The target is a HicA family toxin of a type II toxin-antitoxin system from Methanosarcinaceae, or possibly one domain of it: MRYKCREIEHALKKKGFVEIRSHNHKKFYFQNRSGRFPIKTITSHSNPEYSGILLSQLIHQLHLSPEQFHDLIQCPLSKEKLEEIYVSKFSK

The starting binder is a nanobody, numbered sequentially along its chain: QVQLQESGGGLVQAGGSLRLSCAASGSLSNVEQSGWYRQAPGKQRELVAAILSDGREFYANSVKGRFTISRDNAANTVYLQMNSLKPEDTAVYYCNVDRFDDDDPNDDYWGQGTQVTVSS

Co-folded model of the target and the binder:
């Protein structure tokens, strides 16, 4: 599996992640109408593509399976479904 | 700048309890999230618990009902109460503080980690 950094960033923003920029990287965190979740990942301008270990680490930070991540990028995974996944993993 | 220092780790028997503390050495502003992560040998670092600025608490399913995160704003300290400990909880536990500030290059702080070892 191989994805361009811009593909990942675009998909994250469409699916409910908010971007915060820093000098060396971008931080993405998930939120819904009730507020922020403790789910975040970081992308770097120095990594134009993600594969192998870097991709595995990014997927792990998002608390997704590789299949769920693929569906997030390719659009079948809706923002609402993603929220359901995160509520089930991190509910009080 | 700000340094995070964990304490309270150690060796404990299965079924036992430990309380981790994470104290900030300086003034922190715009803190959005404080949390605890852990890393077992050969595994990636994973989120254990988080407390957000609005007071909401989140727990990984593997620790839900056993661990409790709390924050003492006056002491600028975050705690993790760990009860009913299991051998699979053995890991290095890291404190993390995340801030939202577009103009600050230091928006993500980590402690050095404290070892927790649970013997059967």
């Amino acid at each position: 599996m191989r994805y361009k950094c811009r593909e990942i960033e675009h998909a994250l923003k469409k699916k409910g992640f908010v971007e915060i920029r820093s000098h060396n990287h971008k931080k993405f965190y998930f939120q819904n109408r009730s507020g922020r979740f403790p789910i975040k990942t970081i992308t770097s301008h120095s990594n134009p593509e993600y594969s192998g270990i870097l991709l595995s680490q990014l997927i792990h930070q998002l608390h997704l399976s590789p299949e769920q991540f693929h569906d997030l990028i390719q659009c079948p995974l809706s923002k609402e479904k993603l929220e359901e996944i995160y509520v089930s993993k991190f509910s009080k | 700048q700000v340094q995070l220092q964990e304490s309270g780790g150690g060796l404990v028997q299965a079924g036992g309890s430990l309380r981790l503390s994470c104290a900030a050495s300086g003034s922190l502003s715009n803190v959005e999230q404080s949390g605890w992560y852990r890393q077992a040998p050969g595994k990636q670092r994973e989120l254990v618990a988080a407390i957000l600025s609005d007071g909401r608490e989140f727990y990984a399913n593997s620790v839900k009902g056993r661990f409790t995160i709390s924050r003492d704003n006056a002491a600028n300290t975050v705690y993790l109460q760990m009860n009913s400990l299991k051998p699979e909880d053995t890991a290095v536990y890291y404190c993390n503080v995340d801030r939202f500030d577009d103009d600050d290059p230091n928006d993500d702080y980590w402690g050095q980690g404290t070892q927790v070892t649970v013997s059967s």

The site spans the target's strands around Lys27 and Lys40, the loop bearing Arg36, Phe37 and Pro38, a helix at His60, and the C-terminal tail. Initially, the binder's CDR3 faces the basic strand residues, while its CDR2 and framework cover Pro38 and the tail. All structures and binding outcomes here are computed, and none is measured.

## Step 1: CDR1 and CDR2

The binder takes phenylalanine in place of Glu32, methionine in place of Gln33, aspartate in place of Arg56 and valine in place of Phe58. Glu32 grazes the target's Arg36, Gln33 rests on Pro38, Arg56 hydrogen-bonds to the Arg36 backbone, and Phe58 lies against Phe37, Pro38 and Phe90.

The variant is predicted to bind far worse, and no reliable pose emerges. Losing the aromatic ring is a plausible cause, though the edits cannot be separated.

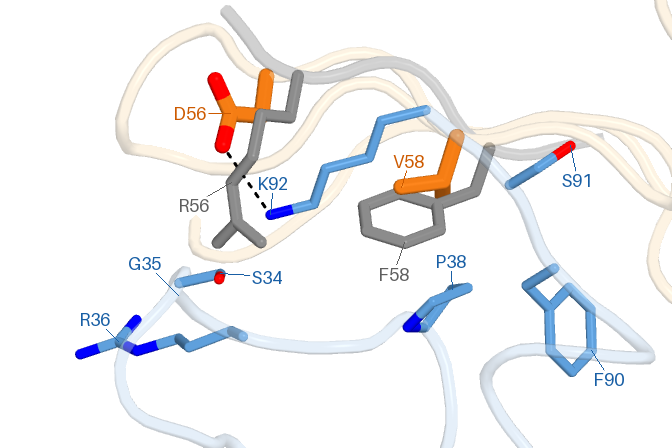
Valine in place of Phe58 and aspartate in place of Arg56 near the target's Arg36, Pro38 and Phe90, with old side chains gray, new ones orange and target residues blue. Dashes in these pictures mark polar contacts in a single prediction; the text goes by what most predictions agree on, which may be fewer bonds.

## Step 2: Position 108

The edit is tryptophan in place of CDR3's Asp108, which forms a salt bridge with the target's Lys40.

Predicted binding is about the same, and the baseline stands. The indole lies against the target's Lys40, Thr41, Ile42 and Gln61, so added packing may offset the lost charge pair.

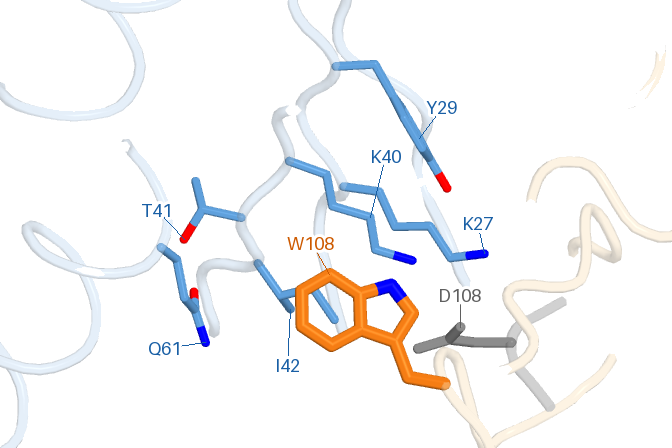
Tryptophan in place of Asp108, beside the target's Lys40, Ile42 and Gln61.

## Step 3: Positions 56, 57, 99 and 102

CDR2 receives glutamate in place of Arg56 and threonine in place of Glu57; CDR3 receives isoleucine in place of Arg99 and glutamate in place of Asp102. Arg56 contacts the target's Gly35 and Arg36, while the others only brush Lys92, Lys27 and Arg21, respectively.

The modelled interaction gets stronger, and this variant becomes the baseline. Glu56 forms a salt bridge with the target's Lys92, and the Ile99 backbone bonds to Lys27. Removing arginines near a basic surface probably contributes, but no edit is isolated.

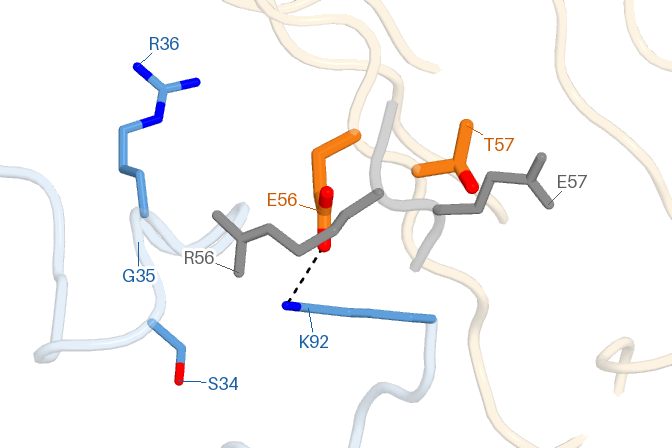
Glutamate in place of Arg56 and threonine in place of Glu57, near the target's Arg36 and Lys92.

## Step 4: Position 101

This step tries asparagine in place of CDR3's Asp101, which has no lasting target contact.

Expected affinity is essentially unchanged, so the edit is set aside. Asparagine makes no steady contact either, suggesting that this charge matters little here.

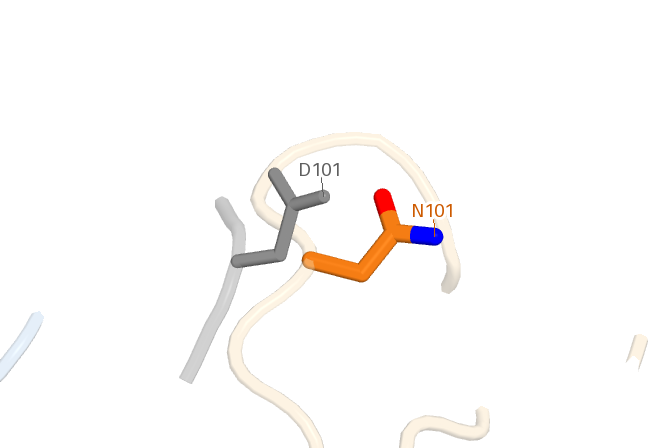
Asparagine in place of Asp101, with no target residue near enough to draw.

## Step 5: Positions 54, 98 and 108

The edits are asparagine in place of Asp54, glutamine in place of Asp98 and tryptophan in place of Asp108. Asp54, in CDR2, has no steady partner; Asp98 pairs with the target's Lys27 and Lys40, and Asp108 with Lys40.

Together they are expected to enhance affinity greatly, and all enter the baseline. Trp108 rests on the target's Lys40 and Gln61, and Gln98 only grazes Lys40. The binder's Glu32 leaves the target's Arg36 to pair with Lys40 and hydrogen-bond to Tyr29. Tryptophan alone was neutral earlier, so the gain may come from thinning the acids around Lys40 and letting Glu32 in.

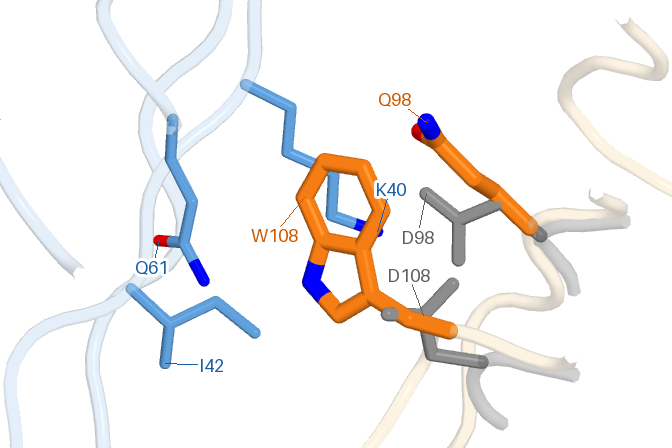
Tryptophan in place of Asp108 and glutamine in place of Asp98 near the target's Lys40, Ile42 and Gln61, with the old binder superposed on the new pose.

## Step 6: Positions 32, 57, 100 and 104

The binder takes threonine in place of Glu32, isoleucine in place of Thr57, tyrosine in place of Phe100 and asparagine in place of Asp104. Glu32 holds the target's Tyr29 and Lys40, and Phe100 covers Ile20, Ser22 and Lys27. Thr57 skims the tail, and Asp104 skims Lys27.

This set is expected to hurt badly and is dropped. Thr32, short and neutral, keeps only glancing contacts, and Tyr100 retains just the target's Lys27. Either loss could account for the result.

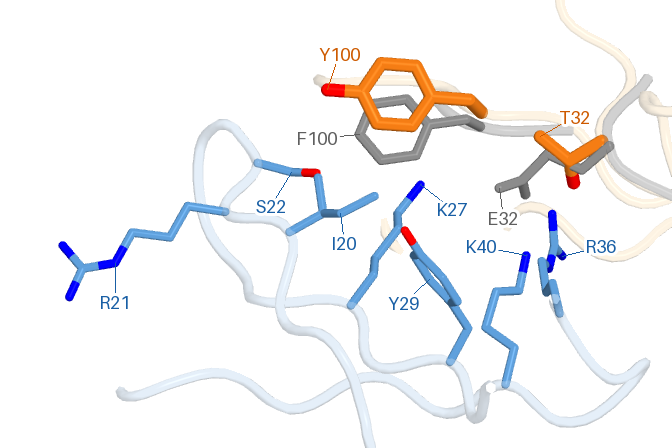
Tyrosine in place of Phe100 and threonine in place of Glu32, near the target's Ile20, Lys27, Tyr29 and Lys40.

## Step 7: Positions 56, 58, 102 and 105

Here the edits are methionine in place of Glu56, tyrosine in place of Phe58, tyrosine in place of Glu102 and serine in place of Pro105. Glu56 pairs with the target's Lys92, Phe58 sits between the Pro38 loop and the tail, Glu102's backbone bonds to Ser22, and Pro105 touches His25.

The modelled interaction gets much weaker, and the baseline stays. Methionine cannot form the salt bridge, but with no dependable pose the cause remains open.

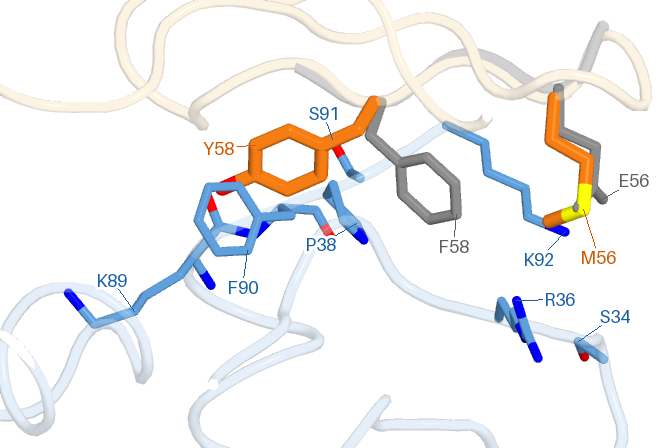
Tyrosine in place of Phe58 and methionine in place of Glu56, overlaid on the earlier pose near the target's Pro38, Phe90 and Lys92.

## Step 8: Positions 50, 101 and 103

The variant has glycine in place of Ala50, glycine in place of Asp101 and asparagine in place of Asp103. Ala50, in CDR2, touches the target's Pro38; Asp101 now bonds through its backbone to Ser22 and Lys27, and Asp103 bonds to His23.

It is predicted to bind far worse and is discarded. None of the new residues holds a steady contact. Glycine removes the methyl group against the target's Pro38 and may also loosen CDR3.

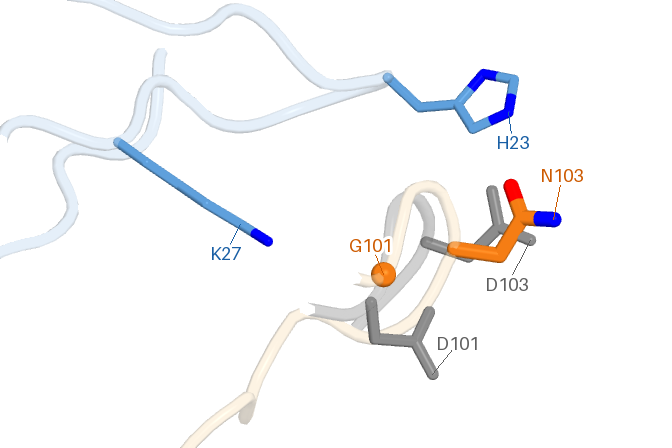
Glycine in place of Asp101 and asparagine in place of Asp103, near the target's His23 and Lys27.

## Step 9: Position 102

The edit is aspartate in place of Glu102, whose backbone bonds to the target's Ser22.

Predicted affinity holds level, and glutamate stays. Aspartate keeps the charge and also hydrogen-bonds to that serine, which may explain the tolerance.

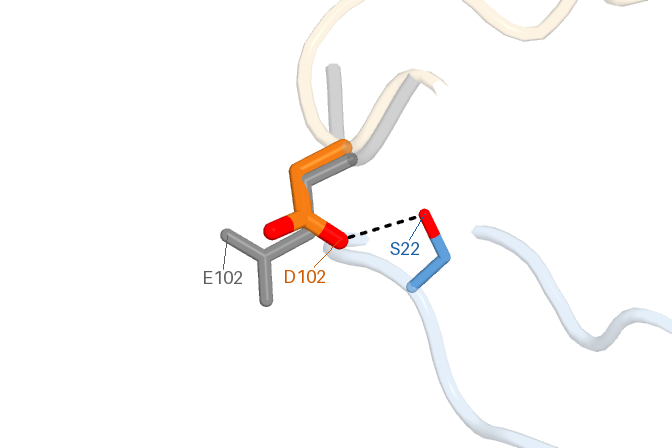
Aspartate in place of Glu102, beside the target's Ser22.

## Step 10: Positions 58, 100, 105 and 107

The binder receives tyrosine in place of Phe58, tyrosine in place of Phe100, glutamine in place of Pro105 and leucine in place of Asp107. Phe58 lies on the target's Pro38 patch, Phe100 on the Ile20 patch and Pro105 on His25, while Asp107 bridges Lys27 and Lys40.

The edits are expected to reduce affinity sharply, and none is kept. Tyr58 bonds to the backbone of the target's Arg36 but loses Phe90, Tyr100 again loses Ile20, and Gln105 still meets His25. Leu107 finds no steady partner, and its missing charge is a likely contributor.

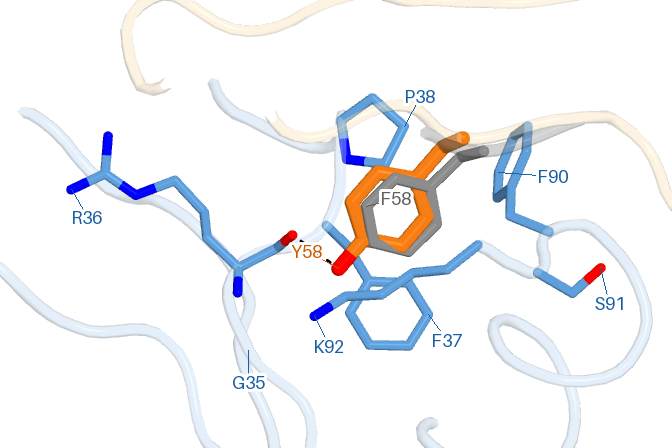
Tyrosine in place of Phe58, among the target's Arg36, Phe37, Pro38 and Phe90.

## Step 11: Position 58

The sole edit is leucine in place of Phe58, which contacts the target's Phe37, Pro38, Phe90 and Lys92.

Predicted binding is far worse, with no trustworthy pose, so phenylalanine stays. Hydrophobicity alone seems insufficient; the patch probably needs a broad, flat ring.

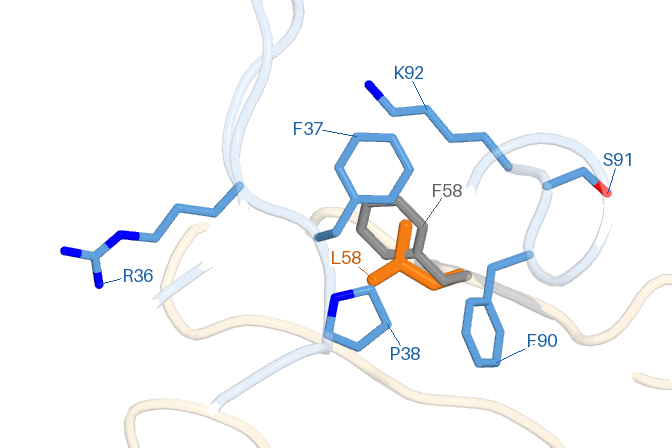
Leucine in place of Phe58, overlaid on the earlier pose beside the target's Phe37, Pro38 and Phe90.

## Step 12: Positions 56, 98, 105 and 108

This step tries arginine in place of Glu56, aspartate in place of Gln98, aspartate in place of Pro105 and asparagine in place of Trp108. The outgoing residues meet the target's Lys92, Lys40 (lightly), His25, and Lys40 with Gln61, respectively.

The modelled interaction weakens greatly, and the baseline stands. Arg56 turns to the target's Ser34, and Asp105 and Asn108 make only slight contact. Asp98 regains the target's Lys27 and Lys40 as Glu32 loses its salt bridge, suggesting that these binder acids compete.

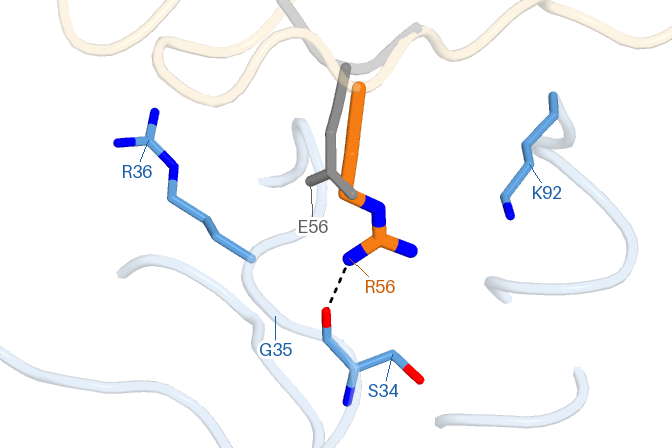
Arginine in place of Glu56, near the target's Ser34 and Lys92.

## Step 13: Positions 59, 105 and 107

The edits are valine in place of Tyr59, glutamine in place of Pro105 and tyrosine in place of Asp107. Tyr59, in CDR2, pairs backbone to backbone with the target's Ser91; Pro105 touches His25, and Asp107 bridges Lys27 and Lys40.

They are expected to hurt and are not retained. Val59 preserves the backbone bond, but Gln105 and Tyr107 have no stable contacts. The lost salt bridges are again a likely cause.

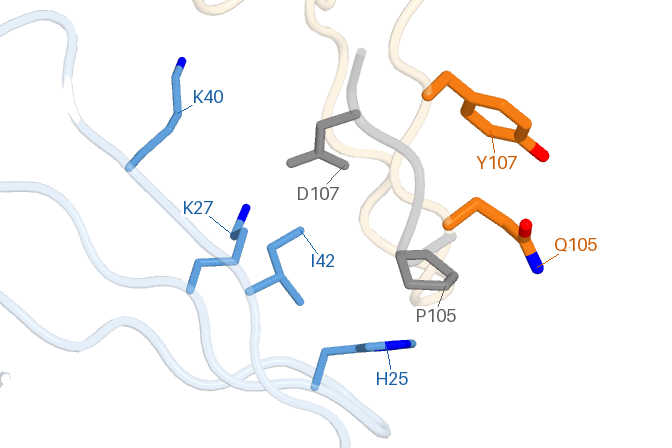
Tyrosine in place of Asp107 and glutamine in place of Pro105, near the target's His25, Lys27 and Lys40.

## Step 14: Position 105

The only edit is aspartate in place of Pro105, which rests on the target's His25.

The variant is predicted to bind better and becomes the baseline. Asp105 has no steady contact itself, but the binder's Asp104 now bonds to the target's Ser22, and the backbones of Ile99 and Glu102 bond to Lys40 and His23. The loop may resettle with an acid at this position, although the same edit did not rescue the combination in step 12.

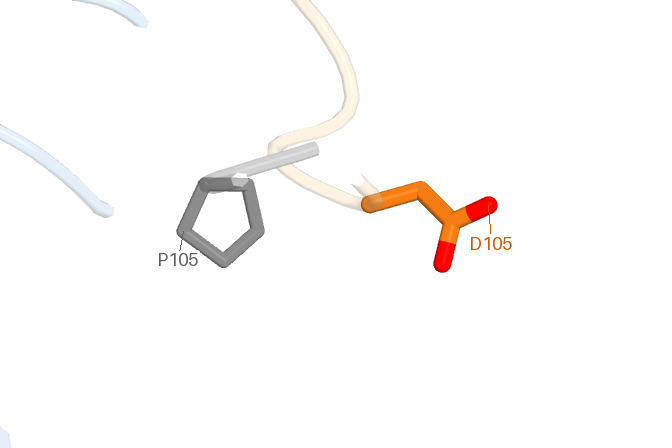
Aspartate in place of Pro105, with the old binder superposed on the new pose and no target residue near enough to draw.

## Step 15: Position 58

The edit is glutamate in place of Phe58, which now lies against the target's Phe37, Pro38 and Lys92.

It is expected to reduce affinity severely and is rejected. No credible pose results, presumably because a carboxylate cannot replace the ring on this largely nonpolar patch.

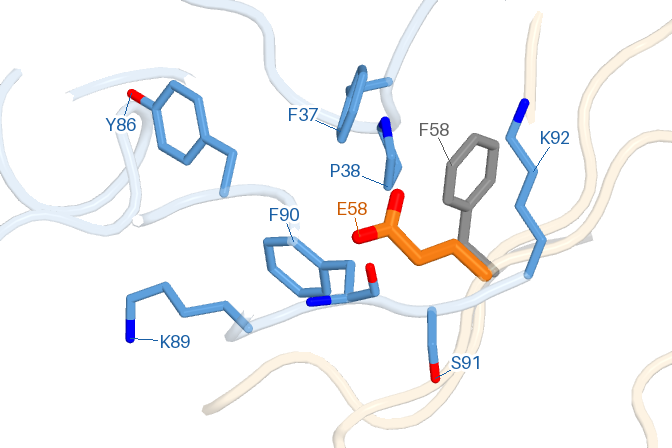
Glutamate in place of Phe58, overlaid on the earlier pose beside the target's Phe37, Pro38 and Lys92.

## Step 16: Positions 33, 56, 57 and 102

The binder takes histidine in place of Gln33, aspartate in place of Glu56, alanine in place of Thr57 and aspartate in place of Glu102. Gln33 touches the target's Pro38, Glu56 pairs with Lys92, Thr57 skims the tail, and Glu102 bonds backbone to backbone with His23.

The variant is predicted to bind far worse and is dropped. His33, Asp56 and Ala57 keep their predecessors' contacts, but Asp102 disengages, and the binder's Ile99 and Asp104 each lose hydrogen bonding. CDR3 may have slipped, though the contacts do not reveal which edit is responsible.

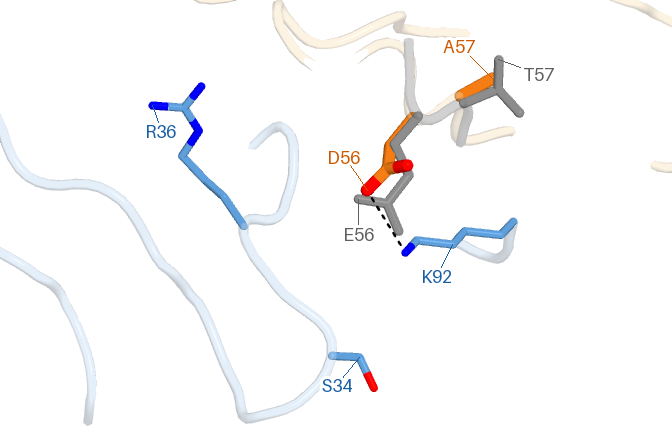
Aspartate in place of Glu56 and alanine in place of Thr57, near the target's Arg36 and Lys92.

## What the target asks of a binder

The best design comes from step 14 and carries the edits of steps 3, 5 and 14: QVQLQESGGGLVQAGGSLRLSCAASGSLSNVEQSGWYRQAPGKQRELVAAILSNGETFYANSVKGRFTISRDNAANTVYLQMNSLKPEDTAVYYCNVQIFDEDDDNDWYWGQGTQVTVSS

It is predicted to bind far better than the starting nanobody, with a confidently modelled interface.

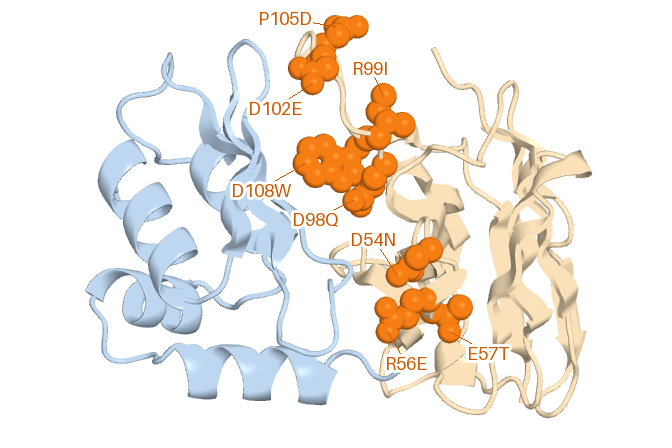
The final complex, with the target pale blue, the binder pale orange and side chains that differ from the start as orange spheres.

The predictions most clearly favor phenylalanine at binder position 58, against the target's Phe37 and Pro38. Leucine and glutamate each weaken modelled binding on their own, and valine and tyrosine appear only in poorer variants.

They also favor acids in particular places: the binder's Glu56 at the target's Lys92, Glu32 at Lys40 and Tyr29, Asp107 between Lys27 and Lys40, and Asp104 at Lys27 and the Ser22 to His25 stretch. Phe100 and Trp108 supply packing nearby, and Ala50 rests on the target's Pro38. Support for these comes largely from combined edits, whereas the predicted benefit of Asp105 is isolated and apparently indirect.

On this evidence, a design should avoid replacing Phe58, putting uncharged residues at 32 or 107, returning arginine to 56, or crowding the target's Lys40 with further acids at 98 and 108.